Scientist: The target is the BTB domain of NPR1, a BTB/POZ domain and ankyrin repeat-containing protein from Malus hupehensis: SDADIVVEGIPVGVHRCILASRSGFFRELFKREKGSSGKEDRPKYCMSDFLPYGDVGYEAFLVFLSYVYTGKLKPSP

The starting antibody Fv, numbered sequentially along each chain, is: VH: QVQLQQSGAEVMKPGASVKISCKGTGYYSDFDVYEWVKQRPGHGLERIGEILPLFDLTNYNEKFRGKATFTADKSSKTAYMQLSSLTSEDSAVYYCARYDVFRYGKEYWGQGTSVTVSS VL: DVLMTQTPLSLPVSLGDQASISCRSSQSLLDDDGEYFLEWYLQKPGQSPKLLIYKASNLDSGVPDRFSGSGSGTDFTLKISRVEAEDLGVYYCFQDGTANGTFGGGTKLEIK

Predicted structure:
């Protein structure tokens, strides 16, 4: 991973190129925003700052990432 | 009963573009995925791809990349598919299907939209 | 792309017969949880497809228990214990274990 998406205060490590290739929202986000620094080598993007989707929860975001990375989703225990 | 209502039949000229809508009724989830399927007479079913409106996430069958473009309007619970540079091979019935990524086995289909490309 | 081969192409039956439809994939459909990325759909004449079975053997809500699915690896079977008129149409298997899910060619269940 090369960046953190912070959801409900919890950092989630992601690959920006993967998100940008499949999500128009993240493609635009990564073009226009540098991210907030937490560590100098890892930009952070706080979801509450950038969304009409400000209510997306941590569990919901993990489900979204699973879909992005696998192309398929299934319920997780 | 949950229903997906697709826009009506289209008769198009070669080279044109067409935009098909798929509007959901009933239950709505932020995790609804809209899948698009093509059916030409005698060719069975062929998956085009899907969109999760949450974060505008798309997944295209590579065969249809450049041909099909998915968009969605979360507020109106409507998904769209645009087909560009139409040829006779695009003449088909196009279905949308909706499922929630949290639950297998809860999948709903639209009635289909017939697209006819004629010279 | 994963090739899905269905047999037979056409399956003529009398009402009340048992029916069996085969689907073979060009690669294993096993997932990390030990289940299979295989679905079965029925498309009745003039209607959209309807999901019958997911993960190879689980009946969708409202699907009668005369339908069953089985199989593993690359070989899968849909069975109907007693065919009724409402079961007639074209059956498709579908794999969704890759980024580009693919349908089988279809099996038409029809009256002799």

Colleague: All structures and binding effects here are predictions from modelled interfaces, not measurements.

Scientist: What happens in the first round, with heavy D56T, heavy L57V and light F37Y?

Colleague: Predicted affinity rises sharply, and all three carry forward. In CDR-H2, heavy T56 keeps the backbone hydrogen bond to target G24. The shorter heavy V57 still meets target R22, F64, Y67 and V68 and adds S23, suggesting that a compact hydrophobic group fits well. Light 37, in CDR-L1, loses contact with target K72. No replacement can take the credit alone.

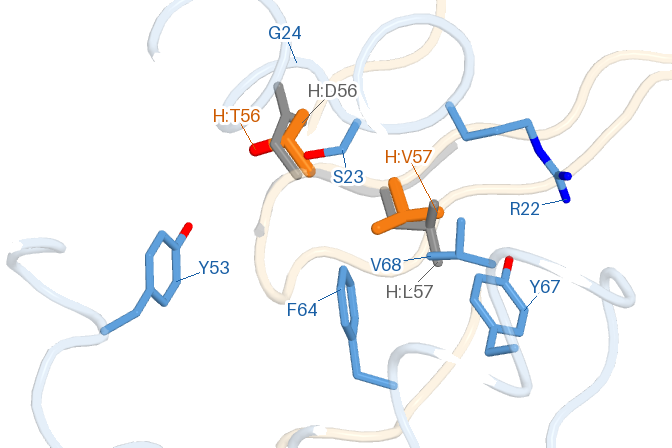
Heavy L57V and D56T near target R22, G24 and Y67, with old side chains gray, new ones orange and target residues blue. Only one of the repeated predictions is pictured each time, with dashes for its possible hydrogen bonds; only those that persist from model to model count as bonds in the text.

Scientist: And heavy L52R, F55W and Y104K?

Colleague: The calculation strongly disfavors them, and finds no reliable binding arrangement. Heavy L52 lies against target Y67, and heavy Y104, in CDR-H3, against target P75, so charges replace nonpolar contacts. Heavy F55 sits among target F25, F26, M47, Y53, V56 and F64, a hydrophobic pocket that tryptophan may overfill.

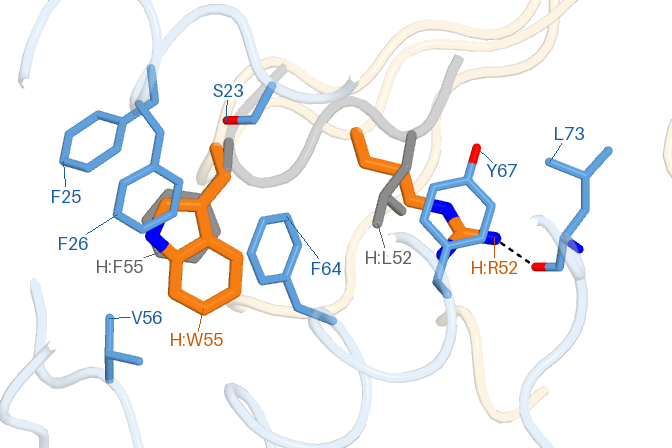
Heavy F55W and L52R with target F25, F26, F64 and Y67.

Scientist: What about heavy E50L with Y104I?

Colleague: Computed binding drops steeply, leaving the complex's geometry uncertain. Leucine cannot make the hydrogen bond from heavy E50 to target Y67, and isoleucine lacks the flat ring that heavy Y104 offers target P75. Either loss could matter.

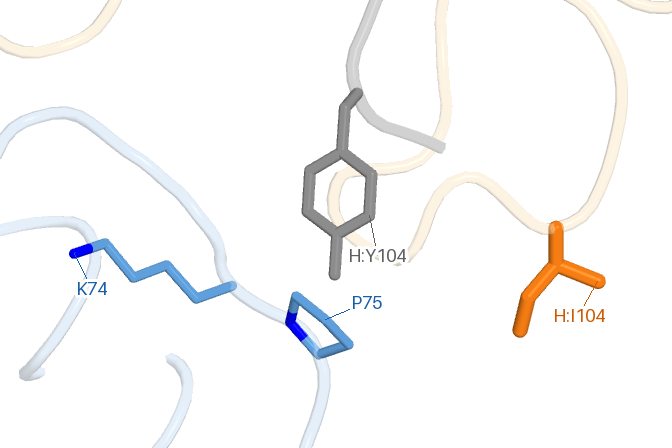
Heavy Y104I beside target K74 and P75, with the variant laid onto the earlier design's pose.

Scientist: Suppose heavy E50D comes with light D31W and G101E.

Colleague: That is a far poorer predicted binder, with no trustworthy placement on the target. Aspartate keeps the charge at heavy 50 but may be too short to reach target Y67. Tryptophan removes light D31's salt bridge to target K74. Light G101, in CDR-L3, has no lasting contact to lose.

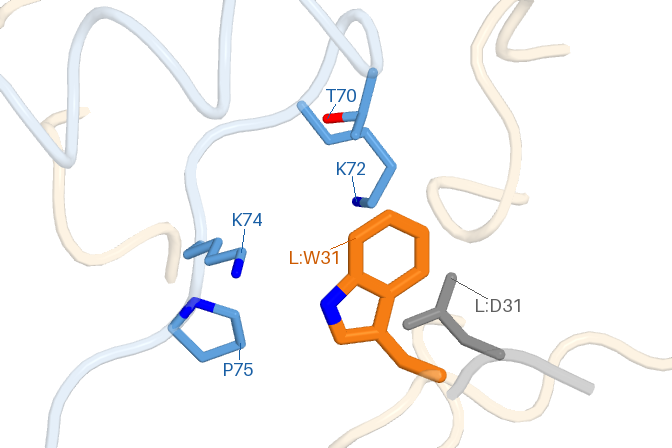
Light D31W near target K72, K74 and P75.

Scientist: How do heavy L54V and T56Y fare?

Colleague: Predicted affinity falls a long way, and no dependable complex emerges. Valine shortens the side chain that reaches target Y53 and F64. Heavy 56 bonds to target G24 through its backbone, which tyrosine could also do, though a bulky ring might disturb the loop.

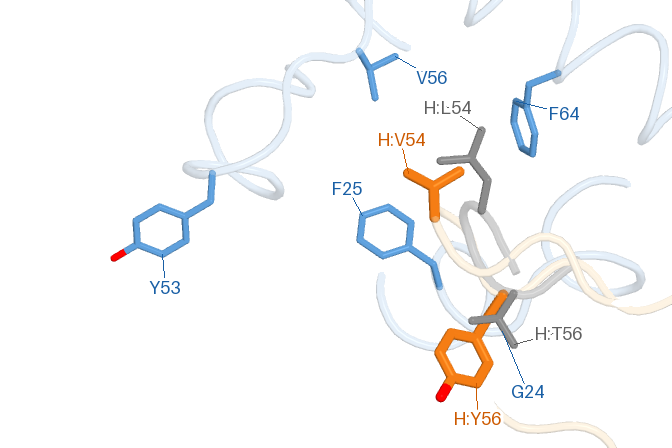
Heavy T56Y and L54V with target G24, Y53 and F64.

Scientist: What do heavy F55L and T58P do?

Colleague: They are heavily disfavored by the calculation, which cannot settle on an interface. Leucine would fill less of the aromatic pocket around target F25, F26 and F64. Heavy T58 makes a backbone hydrogen bond with target R22, and proline, which lacks an amide hydrogen and restricts the backbone, could disrupt it.

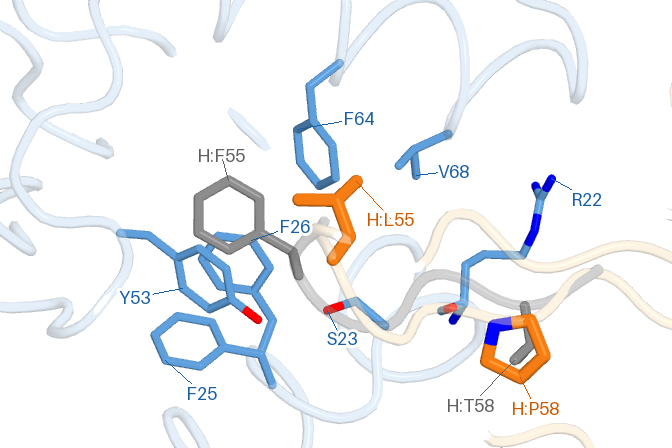
Heavy F55L and T58P near target R22, F25 and F64, with the variant laid onto the earlier design's pose.

Scientist: And heavy L54V paired with F102I?

Colleague: Computed binding goes down. Heavy V54 no longer reaches target Y53 or F64, and neighboring heavy F55 also loses its hold on target Y53. In CDR-H3, heavy 102 moves from target P75 to the helix residues A60 and V63, which apparently does not compensate.

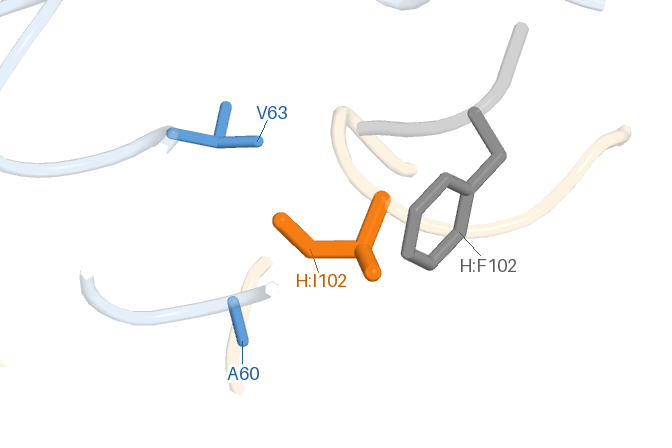
Heavy F102I with target A60 and V63, with the old binder laid onto the new pose.

Scientist: What comes of heavy V101L and light E35Y?

Colleague: This is a better predicted binder, and becomes the best design so far. Heavy V101 touches target L73 in a loop, whereas the longer leucine reaches V63 and Y67 on the target's helix. Heavy F102 shifts from target P75 to A60 and V63, and heavy L52 adds target F64. Fuller coverage of that hydrophobic face may outweigh light D31's lost salt bridge to target K74. Light 35 makes no stable contact either way, but its contribution cannot be excluded.

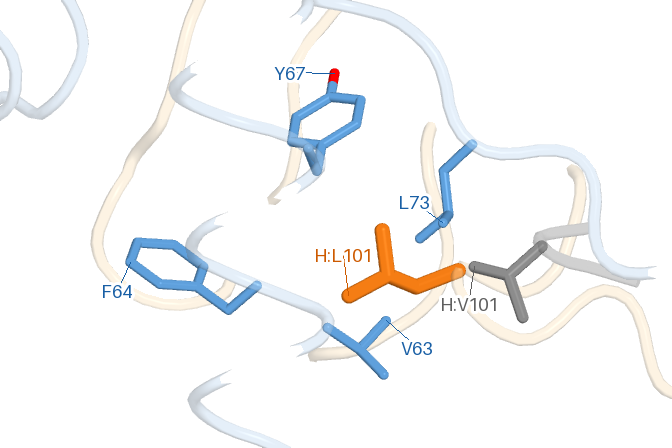
Heavy V101L with target V63, Y67 and L73.

Scientist: From there, what about heavy F55Y, L101V and F102L?

Colleague: Predicted affinity falls sharply. Heavy Y55 stays in the pocket and gains a hydrogen bond to the backbone of target Y53, but loses target F50, and its hydroxyl may be costly to bury. Heavy V101 retreats from the helix to target L73, while heavy L102 keeps target V63 and loses A60. Salt bridges to target K74 disappear too.

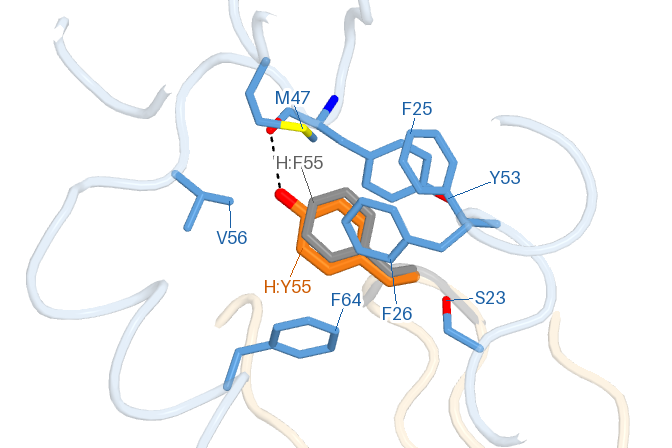
Heavy F55Y among target F25, F26, Y53 and F64.

Scientist: How does the calculation treat heavy L52F with V57T?

Colleague: It strongly disfavors the pair, without a convincing docked structure. Both positions rest against target F64 and Y67. Phenylalanine may crowd those rings, while threonine, though shaped like valine, brings a hydroxyl to a largely nonpolar spot.

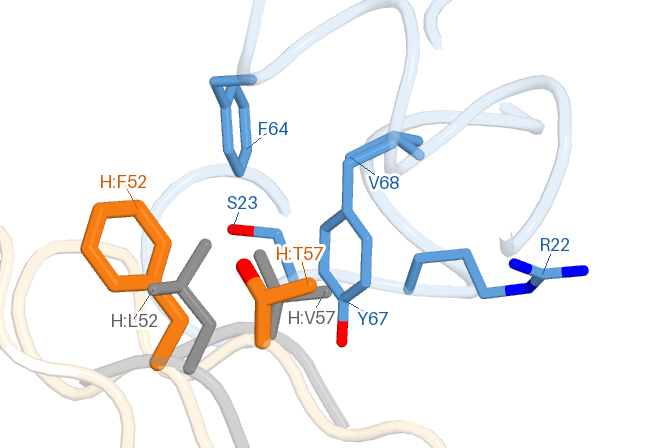
Heavy V57T and L52F beside target F64, Y67 and V68.

Scientist: And heavy F31W with P53I?

Colleague: The result is a poorer predicted binder. In CDR-H1, heavy W31 extends the contact with target A60 to V56 and F64. However, heavy 53 loses its backbone hydrogen bond to target Y53, perhaps because proline helps shape CDR-H2, and salt bridges to target K74 break.

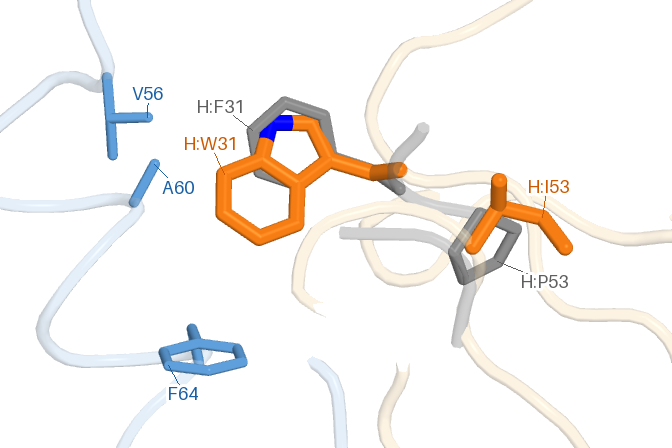
Heavy F31W and P53I with target V56, A60 and F64.

Scientist: What about heavy F31Y and Y99F?

Colleague: Computed binding goes up, making this the best design so far. Heavy Y31 keeps the contact with target A60. In CDR-H3, heavy Y99 only grazes target L73 and K74, while phenylalanine settles against L73, as heavy E50 now does too. Removing the hydroxyl plausibly suits that leucine, although either replacement could contribute.

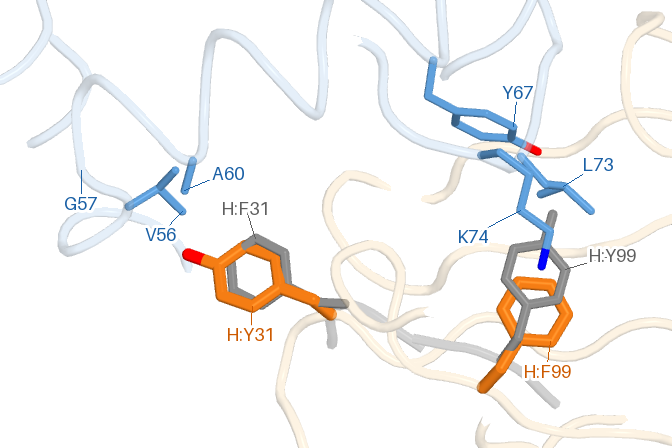
Heavy F31Y and Y99F with target A60, L73 and K74.

Scientist: What if heavy T56D and light Y37F restore the starting residues, alongside heavy F102L?

Colleague: Predicted affinity falls. Heavy D56 keeps the backbone bond to target G24, heavy L102 still meets target A60 and V63, and light 37 switches from target K74 to K72. Heavy F55 trades target F50 for F61, and light A99 loses target G71. These modest shifts do not clearly explain the decline.

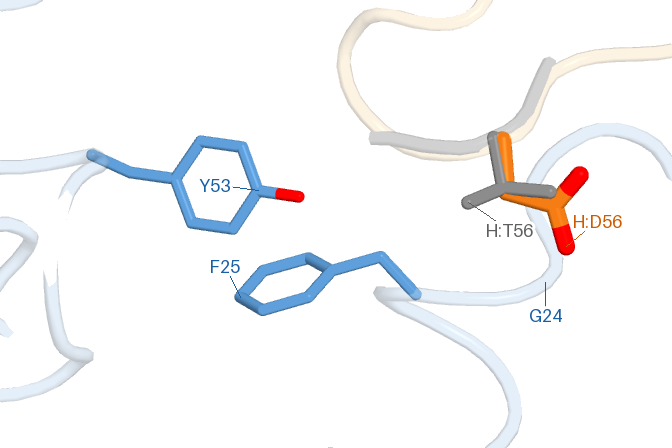
Heavy T56D near target G24, F25 and Y53.

Scientist: And heavy T56E with light Y37D?

Colleague: Computed binding is essentially unchanged, so the best design so far stays. Heavy E56 keeps the bond to target G24 and adds one to the backbone of target F25. Light D37 gives up tyrosine's contact with target K74 and only brushes K72. Elsewhere, new polar contacts with target K74 and S76 may offset losses at target F50, V68 and K72.

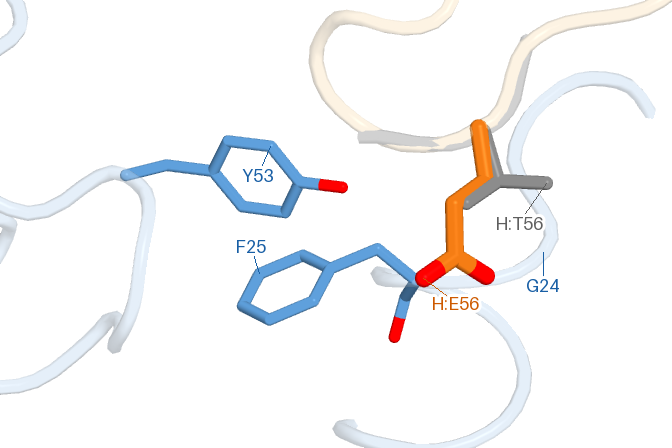
Heavy T56E near target G24, F25 and Y53.

Scientist: How do heavy E50Y and L54W turn out?

Colleague: They make a much poorer predicted binder. Heavy Y50 still touches target Y67, but its hydrogen bond goes to the backbone of target G71 instead. Heavy W54 leaves target Y53 for V56 and F64, and heavy F55 loses target F50 and Y53. The larger rings seem to displace CDR-H2.

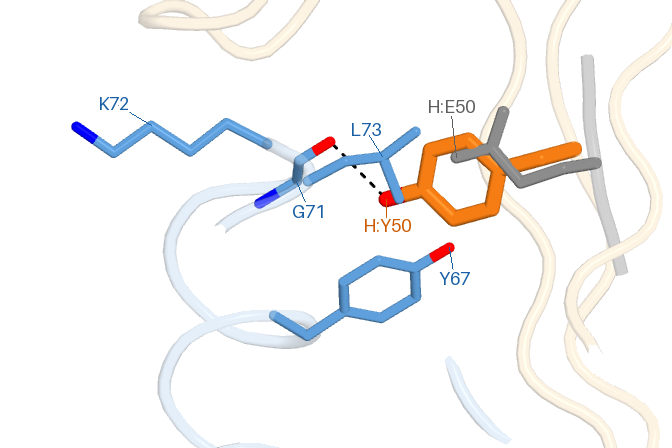
Heavy E50Y with target Y67, G71 and L73.

Scientist: What follows from heavy F55Y, F99A and Y104E?

Colleague: Computed binding goes down steeply. Heavy Y55 keeps its backbone bonds but loses target F50 and Y53. Heavy A99 is too small to reach target L73, and heavy E104 no longer contacts target P75. Losing both rings probably weakens CDR-H3's hold on that target loop.

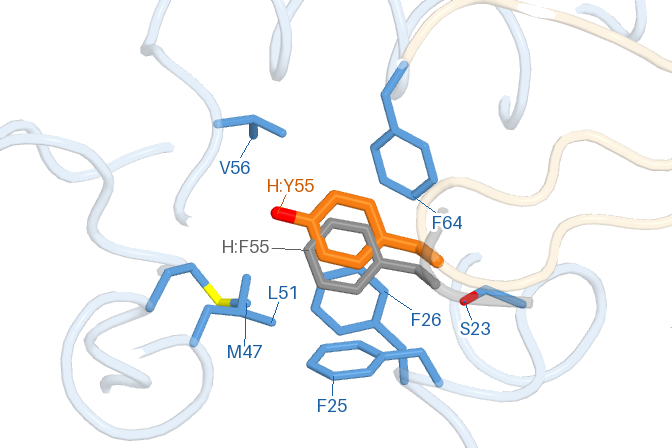
Heavy F55Y among target F25, F26, M47 and F64.

Scientist: And heavy Y31W with light A99V?

Colleague: The calculation disfavors them. Heavy W31 again adds target V56 and F64 to A60, but heavy L54 and F55 both lose target Y53, so the larger ring may intrude on CDR-H2's space. In CDR-L3, light A99 fits against target G71, whereas valine just skims T70.

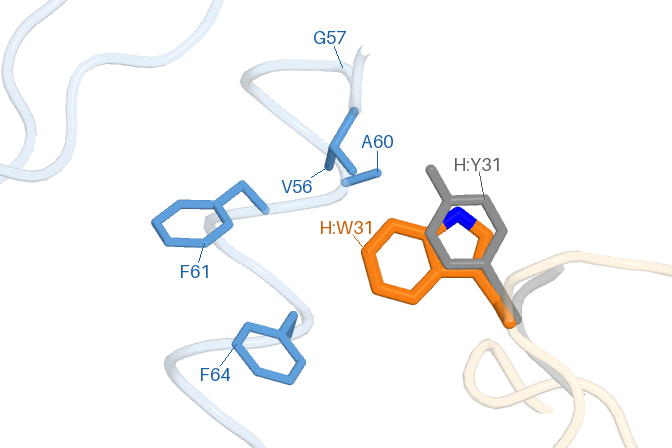
Heavy Y31W with target V56, A60 and F64.

Scientist: Which design is best overall?

Colleague: The one from round twelve, a far better predicted binder than the start, with a confidently modelled interface. It carries heavy F31Y, D56T, L57V, Y99F and V101L, plus light E35Y and F37Y.

Its sequence is: VH: QVQLQQSGAEVMKPGASVKISCKGTGYYSDYDVYEWVKQRPGHGLERIGEILPLFTVTNYNEKFRGKATFTADKSSKTAYMQLSSLTSEDSAVYYCARFDLFRYGKEYWGQGTSVTVSS VL: DVLMTQTPLSLPVSLGDQASISCRSSQSLLDDDGYYYLEWYLQKPGQSPKLLIYKASNLDSGVPDRFSGSGSGTDFTLKISRVEAEDLGVYYCFQDGTANGTFGGGTKLEIK

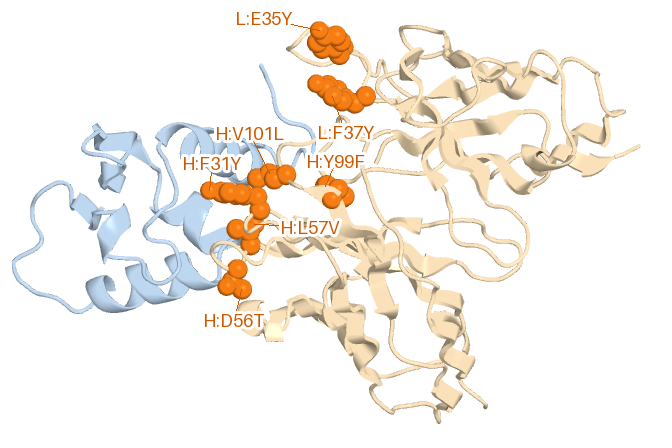
The whole final complex, with the target pale blue, the binder pale orange and side chains that differ from the start as orange spheres.

Scientist: So what does this target want from a binder?

Colleague: The predictions favor hydrophobic side chains of well-matched size, centered on CDR-H2. That means phenylalanine at heavy 55 in the pocket around target F25, F26 and F64, leucines at heavy 52 and 54, and valine at heavy 57. Heavy E50 supplies a hydrogen bond to target Y67, while the backbone from heavy 55 to 58 pairs with target R22 to F25. Heavy 56 appears to accept threonine or glutamate.

Beside this, they favor heavy Y31, L101 and F102 along the target helix carrying A60 and V63, rings at heavy 99 and 104 against target L73 and P75, and a small light 99 against target G71.

Replacements always come in groups, so individual blame is uncertain. Still, the predictions argue against changing heavy E50 or F55, tryptophan at heavy 31, shortening heavy 54, adding or removing proline in CDR-H2, and charges at heavy 52 or 104. Extra contacts often fail to raise predicted affinity when existing ones are displaced.